Client: The target is a cupin domain protein from Eubacteriales.

Target sequence: MYYVATLENSPWVKTPPPNERILRCLISPELDPTNHDIACGMTELQPGCTSDFRAHDEGEMFICIAGKGHVRVGDDMVEMHPISVVYVPKNTLHQIYSDMDDTFTLLWVLTPPFGGDRMVLEMAKQKDQ

Starting minibinder: ERRRLIDAQAAYLAEEIQKQKISSNEEFVRVAREILRGISSPDAREAIDVLIKALQKVAKQNPNLRDGYRQFMKELSRR

Backbone model:
């Protein structure tokens, strides 16, 4: 058995200003109980916006699928365009900066799951209440 | 908290840059480089975040400077 995520069946939330973004959970053990290994989601960061600094116990891979921007990894700045891929080791500070013209769209993959995926799913449930 | 402080510092720096009435990408990059050169503390990570956010705000309000923003970000990406 396998699981297929689409934009239509994937929970999402829009964060408030000033750094508006859409966070979507595509793959998670919370959505597919046969999955024990991995989470995948999507971030759409508005032009000229920035995510918070983050570090977490999961390793995280970012895949740029649209727009342009940068992923800051520790003290390094990594340019991203479609298709660029960067892997951020666990417990490494990172931050995302979008370019000015277009929405910066990244897929993110977390291993192990139950971190960012669970957070997005919880926020999406609260949005519907 | 720390994020609100960084955002406020970025807004202040953006206003200071706007006062210079920069009209060319070359001048925008030069000003950005000058500010970057002044960042030399152990907490440079946050100061660079403040600078990038300030440049984003200026480039949003001044589309003719967006290529300067991109040039500066490209320079930060080279190691």
């Amino acid at each position: 058995m396998y699981y297929v995520a689409t934009l239509e069946n994937s929970p999402w939330v829009k964060t408030p200003p000033p750094n508006e973004r859409i966070l979507r959970c595509l793959i998670s053990p919370e959505l597919d109980p046969t999955n024990h290994d991995i989470a995948c989601g999507m971030t759409e960061l508005q032009p000229g916006c920035t995510s918070d600094f983050r570090a977490h116990d999961e390793g995280e891979m970012f895949i740029c699928i649209a727009g342009k921007g940068h992923v800051r990894v520790g003290d390094d700045m990594v340019e991203m365009h479609p298709i660029s891929v960067v892997y951020v080791p666990k417990n490494t500070l990172h931050q995302i900066y979008s370019d000015m013209d277009d929405t910066f769209t990244l897929l993110w993959v977390l291993t192990p799951p139950f971190g960012g995926d669970r957070m997005v799913l919880e926020m999406a449930k609260q949005k519907d209440q | 908290e720390r994020r609100r402080l960084i955002d406020a510092q970025a807004a202040y720096l953006a206003e200071e840059i706007q006062k210079q009435k920069i009209s060319s990408n070359e001048e925008f990059v030069r000003v950005a480089r000058e500010i970057l050169r002044g960042i030399s503390s152990p907490d440079a990570r946050e100061a660079i975040d403040v600078l990038i956010k300030a440049l984003q705000k200026v480039a949003k309000q001044n589309p003719n400077l967006r290529d300067g923003y991109r040039q500066f970000m490209k320079e930060l990406s080279r190691r």

Consultant: Every structure here is computed, and every effect on binding is a prediction, not a measurement.

Client: Would swapping the starting design for the Arg66Lys variant improve binding?

Consultant: Yes, a predicted improvement, so we keep it. On binder helix 4, lysine preserves arginine's packing on target Met100 and salt bridge to target Asp101. Binder Gln56 and Lys60 gain contact with target Cys49 and Met100, respectively, suggesting a snugger fit against these loops.

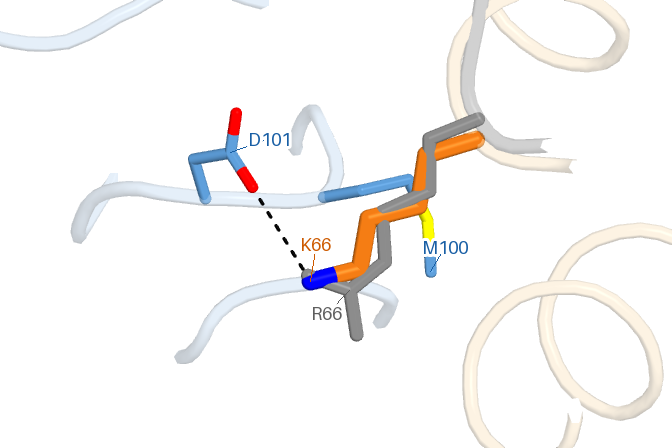
Arg66Lys beside target Met100 and Asp101, with the old side chain gray, the new orange and target residues blue. Only one of the repeated predictions is pictured each time, with dashes for its possible hydrogen bonds; the text follows the consensus of the predictions, so the two can differ.

Client: If the best design so far acquires Lys60Asp/Lys66Ala, which way does binding move?

Consultant: Sharply downward, most likely, with no reliable docked structure. Both lysines rest against target Met100, and Lys60, on helix 3, hydrogen-bonds to the target's Gly48 backbone. Shorter side chains probably cannot reach, and this acidic region may disfavor aspartate.

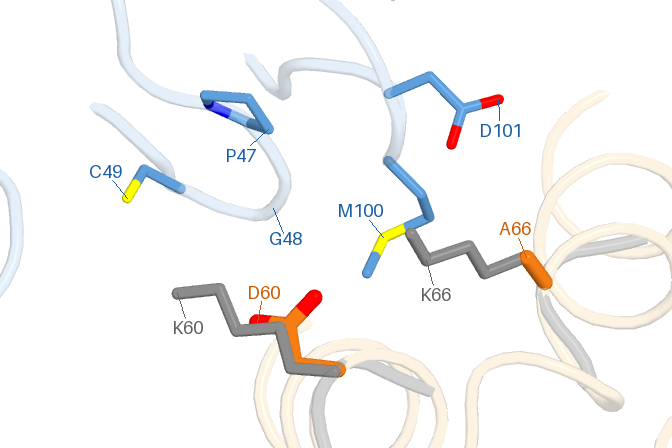
Lys60Asp/Lys66Ala overlaid on the earlier pose, near target Gly48, Met100 and Asp101.

Client: Does Arg3Met/Tyr69Arg/Arg70Lys bind more tightly or more loosely than the best design so far?

Consultant: Far more loosely, by prediction, and its placement is uncertain. Binder Arg3 pairs with target Asp52, Tyr69 covers target Met100, and Arg70 bridges target Asp99 and Asp101. Replacing a ring with a charge beside methionine may hurt, but no substitution is isolated.

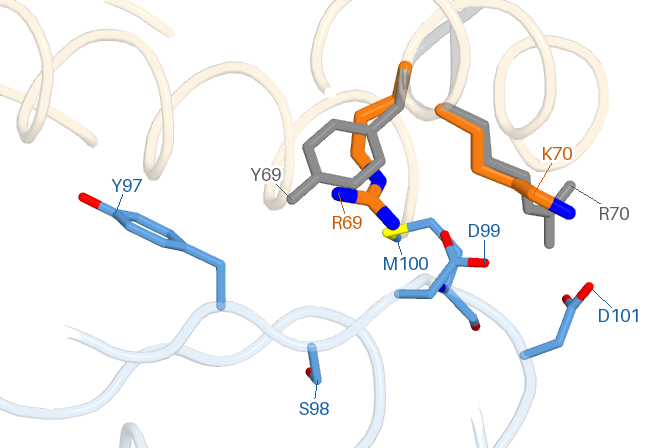
Arg70Lys and Tyr69Arg overlaid on the earlier pose, near target Asp99, Met100 and Asp101.

Client: Would switching to Arg45Tyr/Asp49Pro/Ala59Ile improve our hit?

Consultant: No, a large predicted setback, without a dependable pose. On helix 3, Arg45 pairs with target Asp75, Asp49 hydrogen-bonds to target Gln95 and Tyr97, and Ala59 touches target Met100. Proline cannot make those side-chain bonds and may distort the helix.

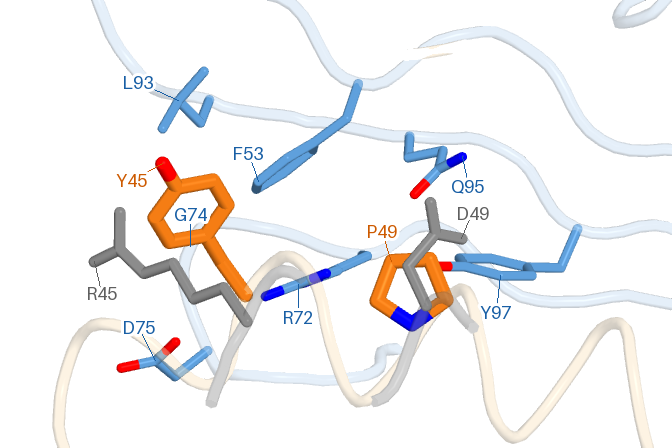
Arg45Tyr and Asp49Pro near target Asp75, Gln95 and Tyr97.

Client: Suppose we introduce Arg3Gln/Lys53Gln. Where does binding go?

Consultant: Strongly upward, most likely, and both carry forward. Gln3, on helix 1, still touches target Asp52 without the salt bridge, while Gln53 keeps lysine's packing on target Thr50. Binder Asp7 now reaches target Pro18. Neutral side chains may suit this surface, though these modest contact changes hardly explain the gain.

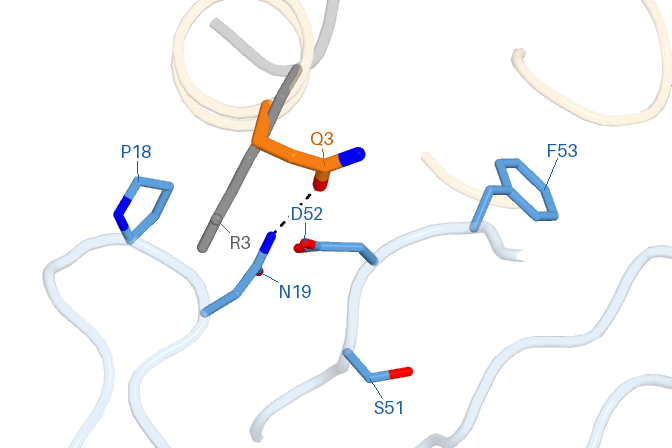
Arg3Gln near target Pro18 and Asp52.

Client: Is Met73Ile tighter or looser than the best design so far?

Consultant: Much looser, according to the prediction. On helix 4, methionine spans target His70, Met77 and Tyr97; isoleucine reaches only His70. Binder Leu76 also loses target Met77, although Ile52 picks it up. This strand surface appears to want a long, flexible hydrophobic side chain.

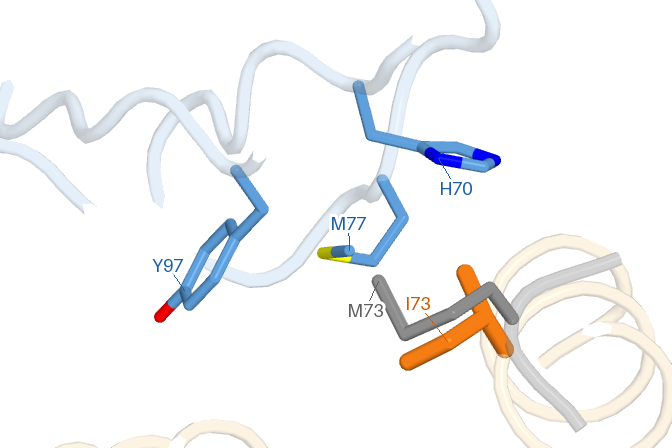
Model of Met73Ile against target His70, Met77 and Tyr97.

Client: Would Gln3His/Asp49Trp/Lys60Gln be an improvement?

Consultant: No, a major predicted setback. His3 adds hydrogen bonds to target Asn19 and Asp52. Trp49 spreads across target Thr50, Asp52 and Phe53 but gives up aspartate's bonds to Gln95 and Tyr97. Gln60 shifts its backbone bond from target Gly48 to Pro47. Added contact evidently need not mean better fit.

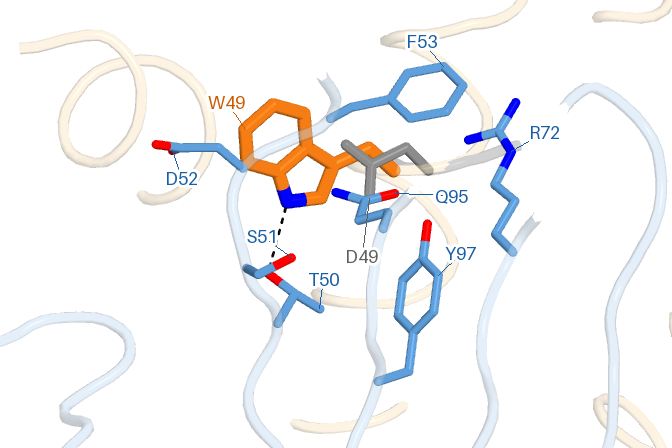
Asp49Trp among target Thr50, Phe53, Gln95 and Tyr97.

Client: With Ala44Arg/Tyr69His, which direction does binding take?

Consultant: Steeply downward, the models suggest. Ala44 grazes target Arg72, whereas Arg44 finds no lasting partner. His69 still meets target Met100, but its smaller, more polar ring may cover it less well. Binder Ser77 also loses its hydrogen bond to target His70.

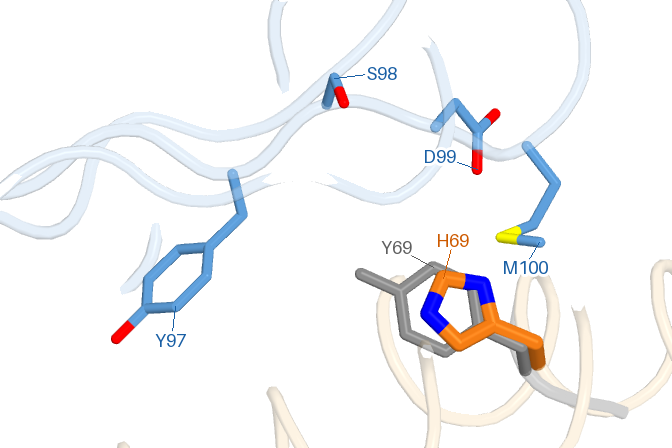
Tyr69His beside target Met100.

Client: Does Ile52Glu/Leu76Phe/Arg79Asn tighten or loosen binding?

Consultant: It is predicted to loosen it greatly, leaving no trustworthy pose. Binder Ile52 lies against target Tyr97 and Leu76 against target Met77, while terminal Arg79 has no regular partner. Burying glutamate in that hydrophobic patch is a plausible cost.

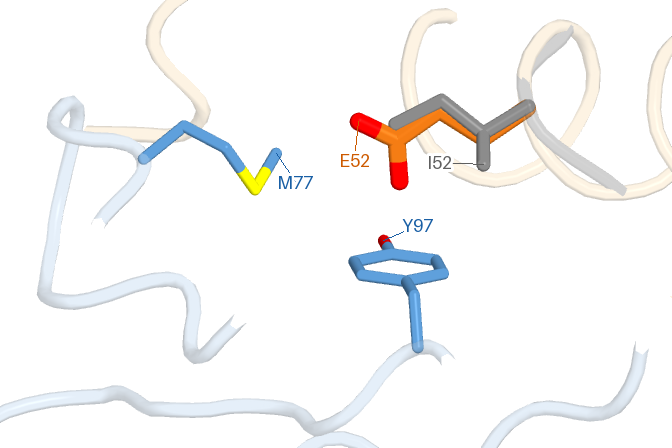
Ile52Glu overlaid on the earlier pose, near target Met77 and Tyr97.

Client: Would Leu76Met alone improve on the best design so far?

Consultant: No, the predicted change is lateral, so leucine stays. Either hydrophobic side chain meets target Met77. A new salt bridge between binder Arg79 and target Asp76 brings no evident benefit.

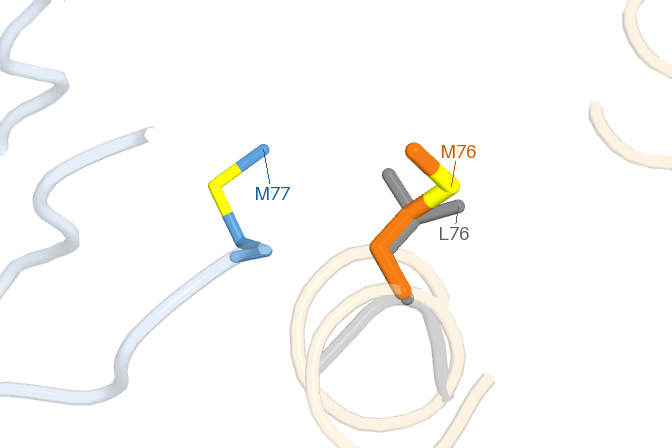
Leu76Met beside target Met77.

Client: If we add Gln56Glu/Lys66Tyr/Ser77His, how does binding move?

Consultant: Far downward, most likely, and the docking becomes uncertain. Binder Gln56 hydrogen-bonds to the backbone of target Cys49 and Ser98, and glutamate lacks its amide donor. Lys66, against target Met100, and Ser77, bonded to target His70, also become bulkier rings, so the cause is unresolved.

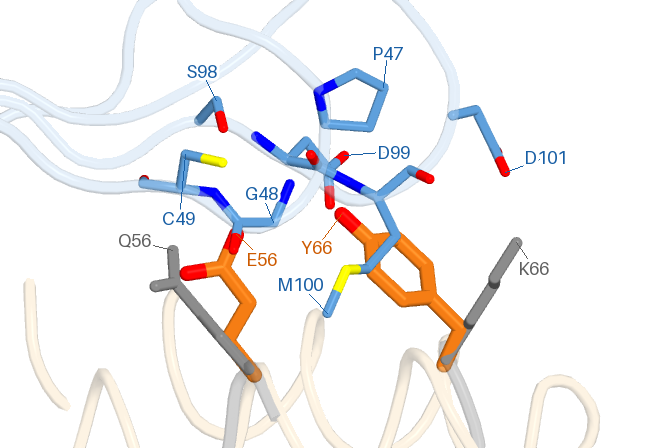
Gln56Glu and Lys66Tyr overlaid on the earlier pose, near target Cys49, Ser98 and Met100.

Client: Does Asp49Phe/Tyr69Met bind more tightly or more loosely?

Consultant: Much more loosely, as modeled. Phe49 abandons the hydrogen bonds to target Gln95 and Tyr97 and lies against Arg72, Asp75 and Met77. Binder Arg45 loses its backbone bond to target Arg72, while Met69 retains target Met100. Together with the tryptophan variant, this hints that position 49 dislikes bulk.

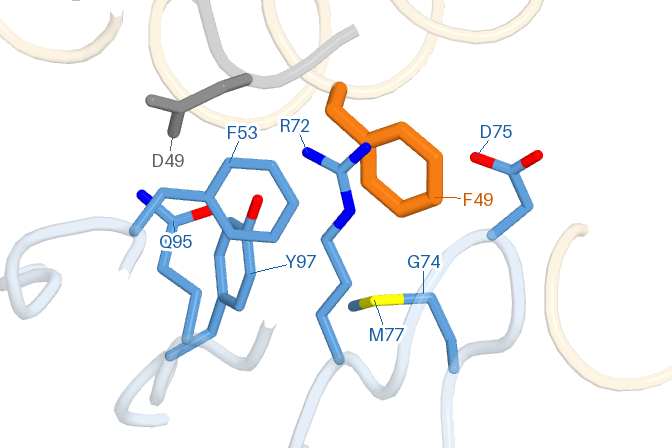
Asp49Phe near target Arg72, Asp75, Met77 and Gln95.

Client: Would moving to Arg45Ala/Ile52Phe help?

Consultant: No, a large setback is predicted. Ala45 keeps the backbone bond to target Arg72 but loses the packing there and the salt bridge to target Asp75. Phe52 extends from target Tyr97 to Met77, and binder Asp49 loses its bond to Tyr97, possibly through crowding.

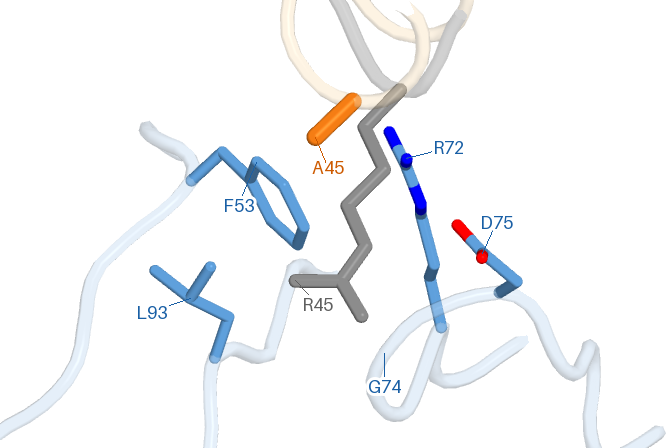
Arg45Ala near target Arg72 and Asp75.

Client: Where would Gln3Asn/Asp7Leu/Ser77Arg take binding?

Consultant: Well downward, most likely, with no credible pose to inspect. The original residues touch target Asp52, Pro18 and His70, respectively. Asparagine shortens the reach and arginine may crowd His70, but their effects cannot be separated from leucine's.

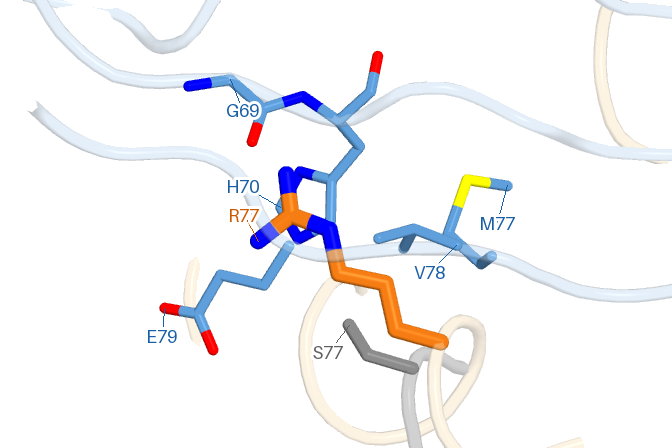
Ser77Arg overlaid on the earlier pose, near target His70 and Met77.

Client: Is Gln3Thr/Lys60Tyr/Leu76Ile a tighter or looser binder?

Consultant: Far looser, by prediction. Thr3 hydrogen-bonds to target Asp52 and touches Pro18, but Tyr60 loses target Gly48 and only brushes Met100. Ile76 scarcely reaches target Met77, and binder Met73 leaves target Tyr97. Those packing losses probably outweigh the new bond.

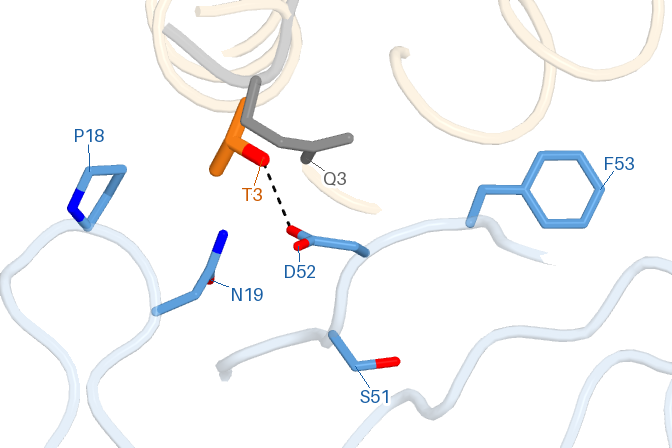
Gln3Thr near target Pro18 and Asp52.

Client: Would Arg45Tyr/Asp49Ser/Ile52Gln improve our hit?

Consultant: No, a predicted setback. Tyr45 trades the salt bridge with target Asp75 for packing around Phe53 and Leu93. Ser49 hydrogen-bonds to target Arg72 and Gln95. Gln52 bonds to target Thr50 but puts a polar group against Tyr97, and binder Gln56 loses its bond to target Ser98. Those last changes may be the cost.

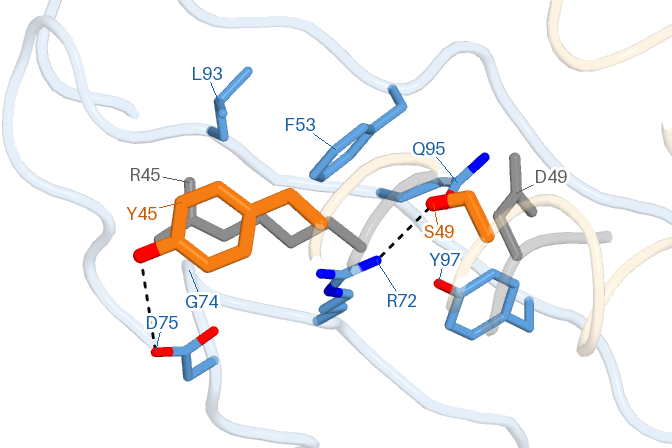
Arg45Tyr and Asp49Ser near target Phe53, Arg72 and Gln95.

Client: If the best design so far acquires Ala44Arg/Arg45Pro/Asp49Ser, which way does binding move?

Consultant: Upward, most likely, and all three are retained. Arg44 has no stable target contact. Pro45 gives up the salt bridge to target Asp75, keeps the backbone bond to Arg72 and meets Phe53. Ser49 again bonds to target Arg72 and Gln95, and it joins binder Gln3 and Ile6 around target Phe53. Smaller side chains may let the helices close around that ring. Arg44's presence here also points toward His69 as the earlier liability.

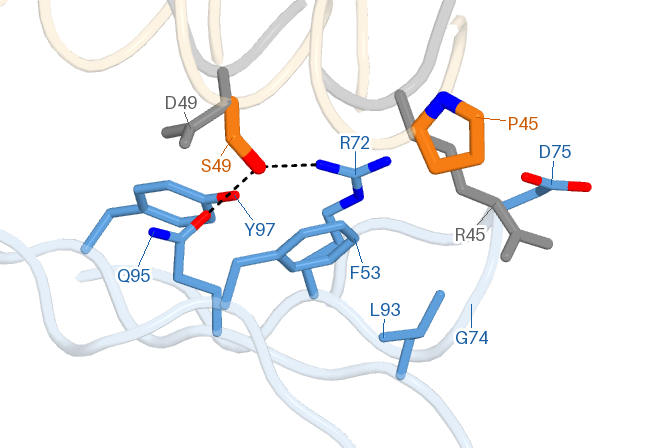
Asp49Ser and Arg45Pro near target Phe53, Arg72 and Gln95.

Client: Does Arg30Gln bind more tightly or more loosely than that?

Consultant: Neither; predicted binding is about the same, so Arg30 stays. This helix 2 position makes no persistent target contact with either side chain.

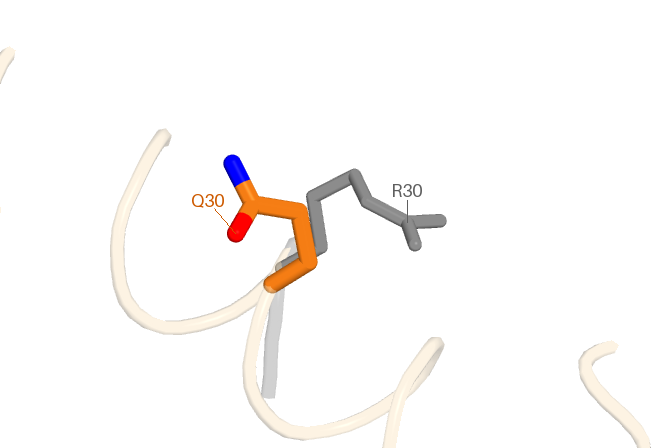
Arg30Gln, with no target residue close enough to draw.

Client: Would Arg30Gln/Pro45Leu/Arg70Ser be an improvement?

Consultant: No, it is predicted to be a sideways move and is not adopted. Gln30 remains uninvolved, and Leu45 keeps proline's contacts while adding target Asp75, which binder Arg44 now pairs with. Ser70 loses the salt bridges to target Asp99 and Asp101, and Lys66 loses its own. These bridges seem dispensable, unless the gains offset them.

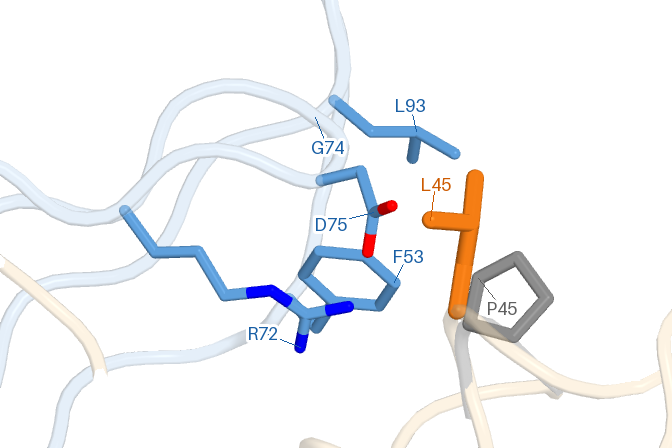
Pro45Leu near target Phe53, Arg72 and Asp75.

Client: Which design comes out best overall?

Consultant: The one carrying Arg3Gln/Ala44Arg/Arg45Pro/Asp49Ser/Lys53Gln/Arg66Lys, predicted to bind far better than the start, with a confidently modeled interface.

Final sequence: ERQRLIDAQAAYLAEEIQKQKISSNEEFVRVAREILRGISSPDRPEAISVLIQALQKVAKQNPNLKDGYRQFMKELSRR

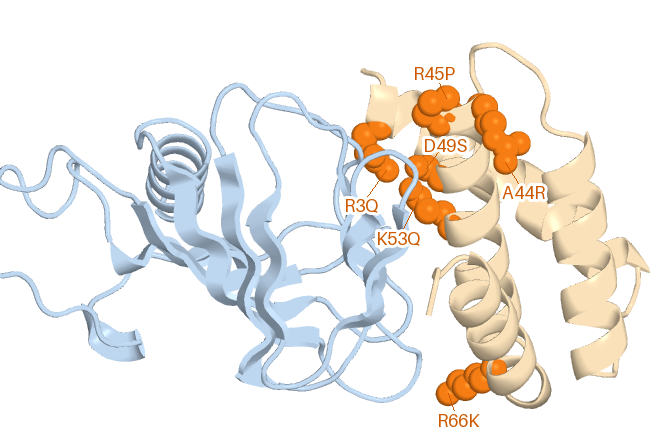
The final complex, with the target pale blue, the binder pale orange and side chains changed from the start as orange spheres.

Client: What does this target want from a binder?

Consultant: The predictions favor hydrophobic cover for target His70, Met77 and Tyr97, supplied by binder Met73, Ile52 and leucine or methionine at 76. Around target Met100 and the Gly48 loop, they favor Tyr69, lysines at 60 and 66, and Gln56 bonding to the backbone. Near target Phe53 and Gln95, they favor neutral glutamines at 3 and 53, proline or leucine at 45, and a small hydrogen-bonding serine at 49.

They disfavor branching at 73 and, less certainly because those substitutions come in combinations, bulky rings or proline at 49, polar or aromatic residues at 52, and acids at 56 or 60. Close fit appears to matter more than accumulating salt bridges.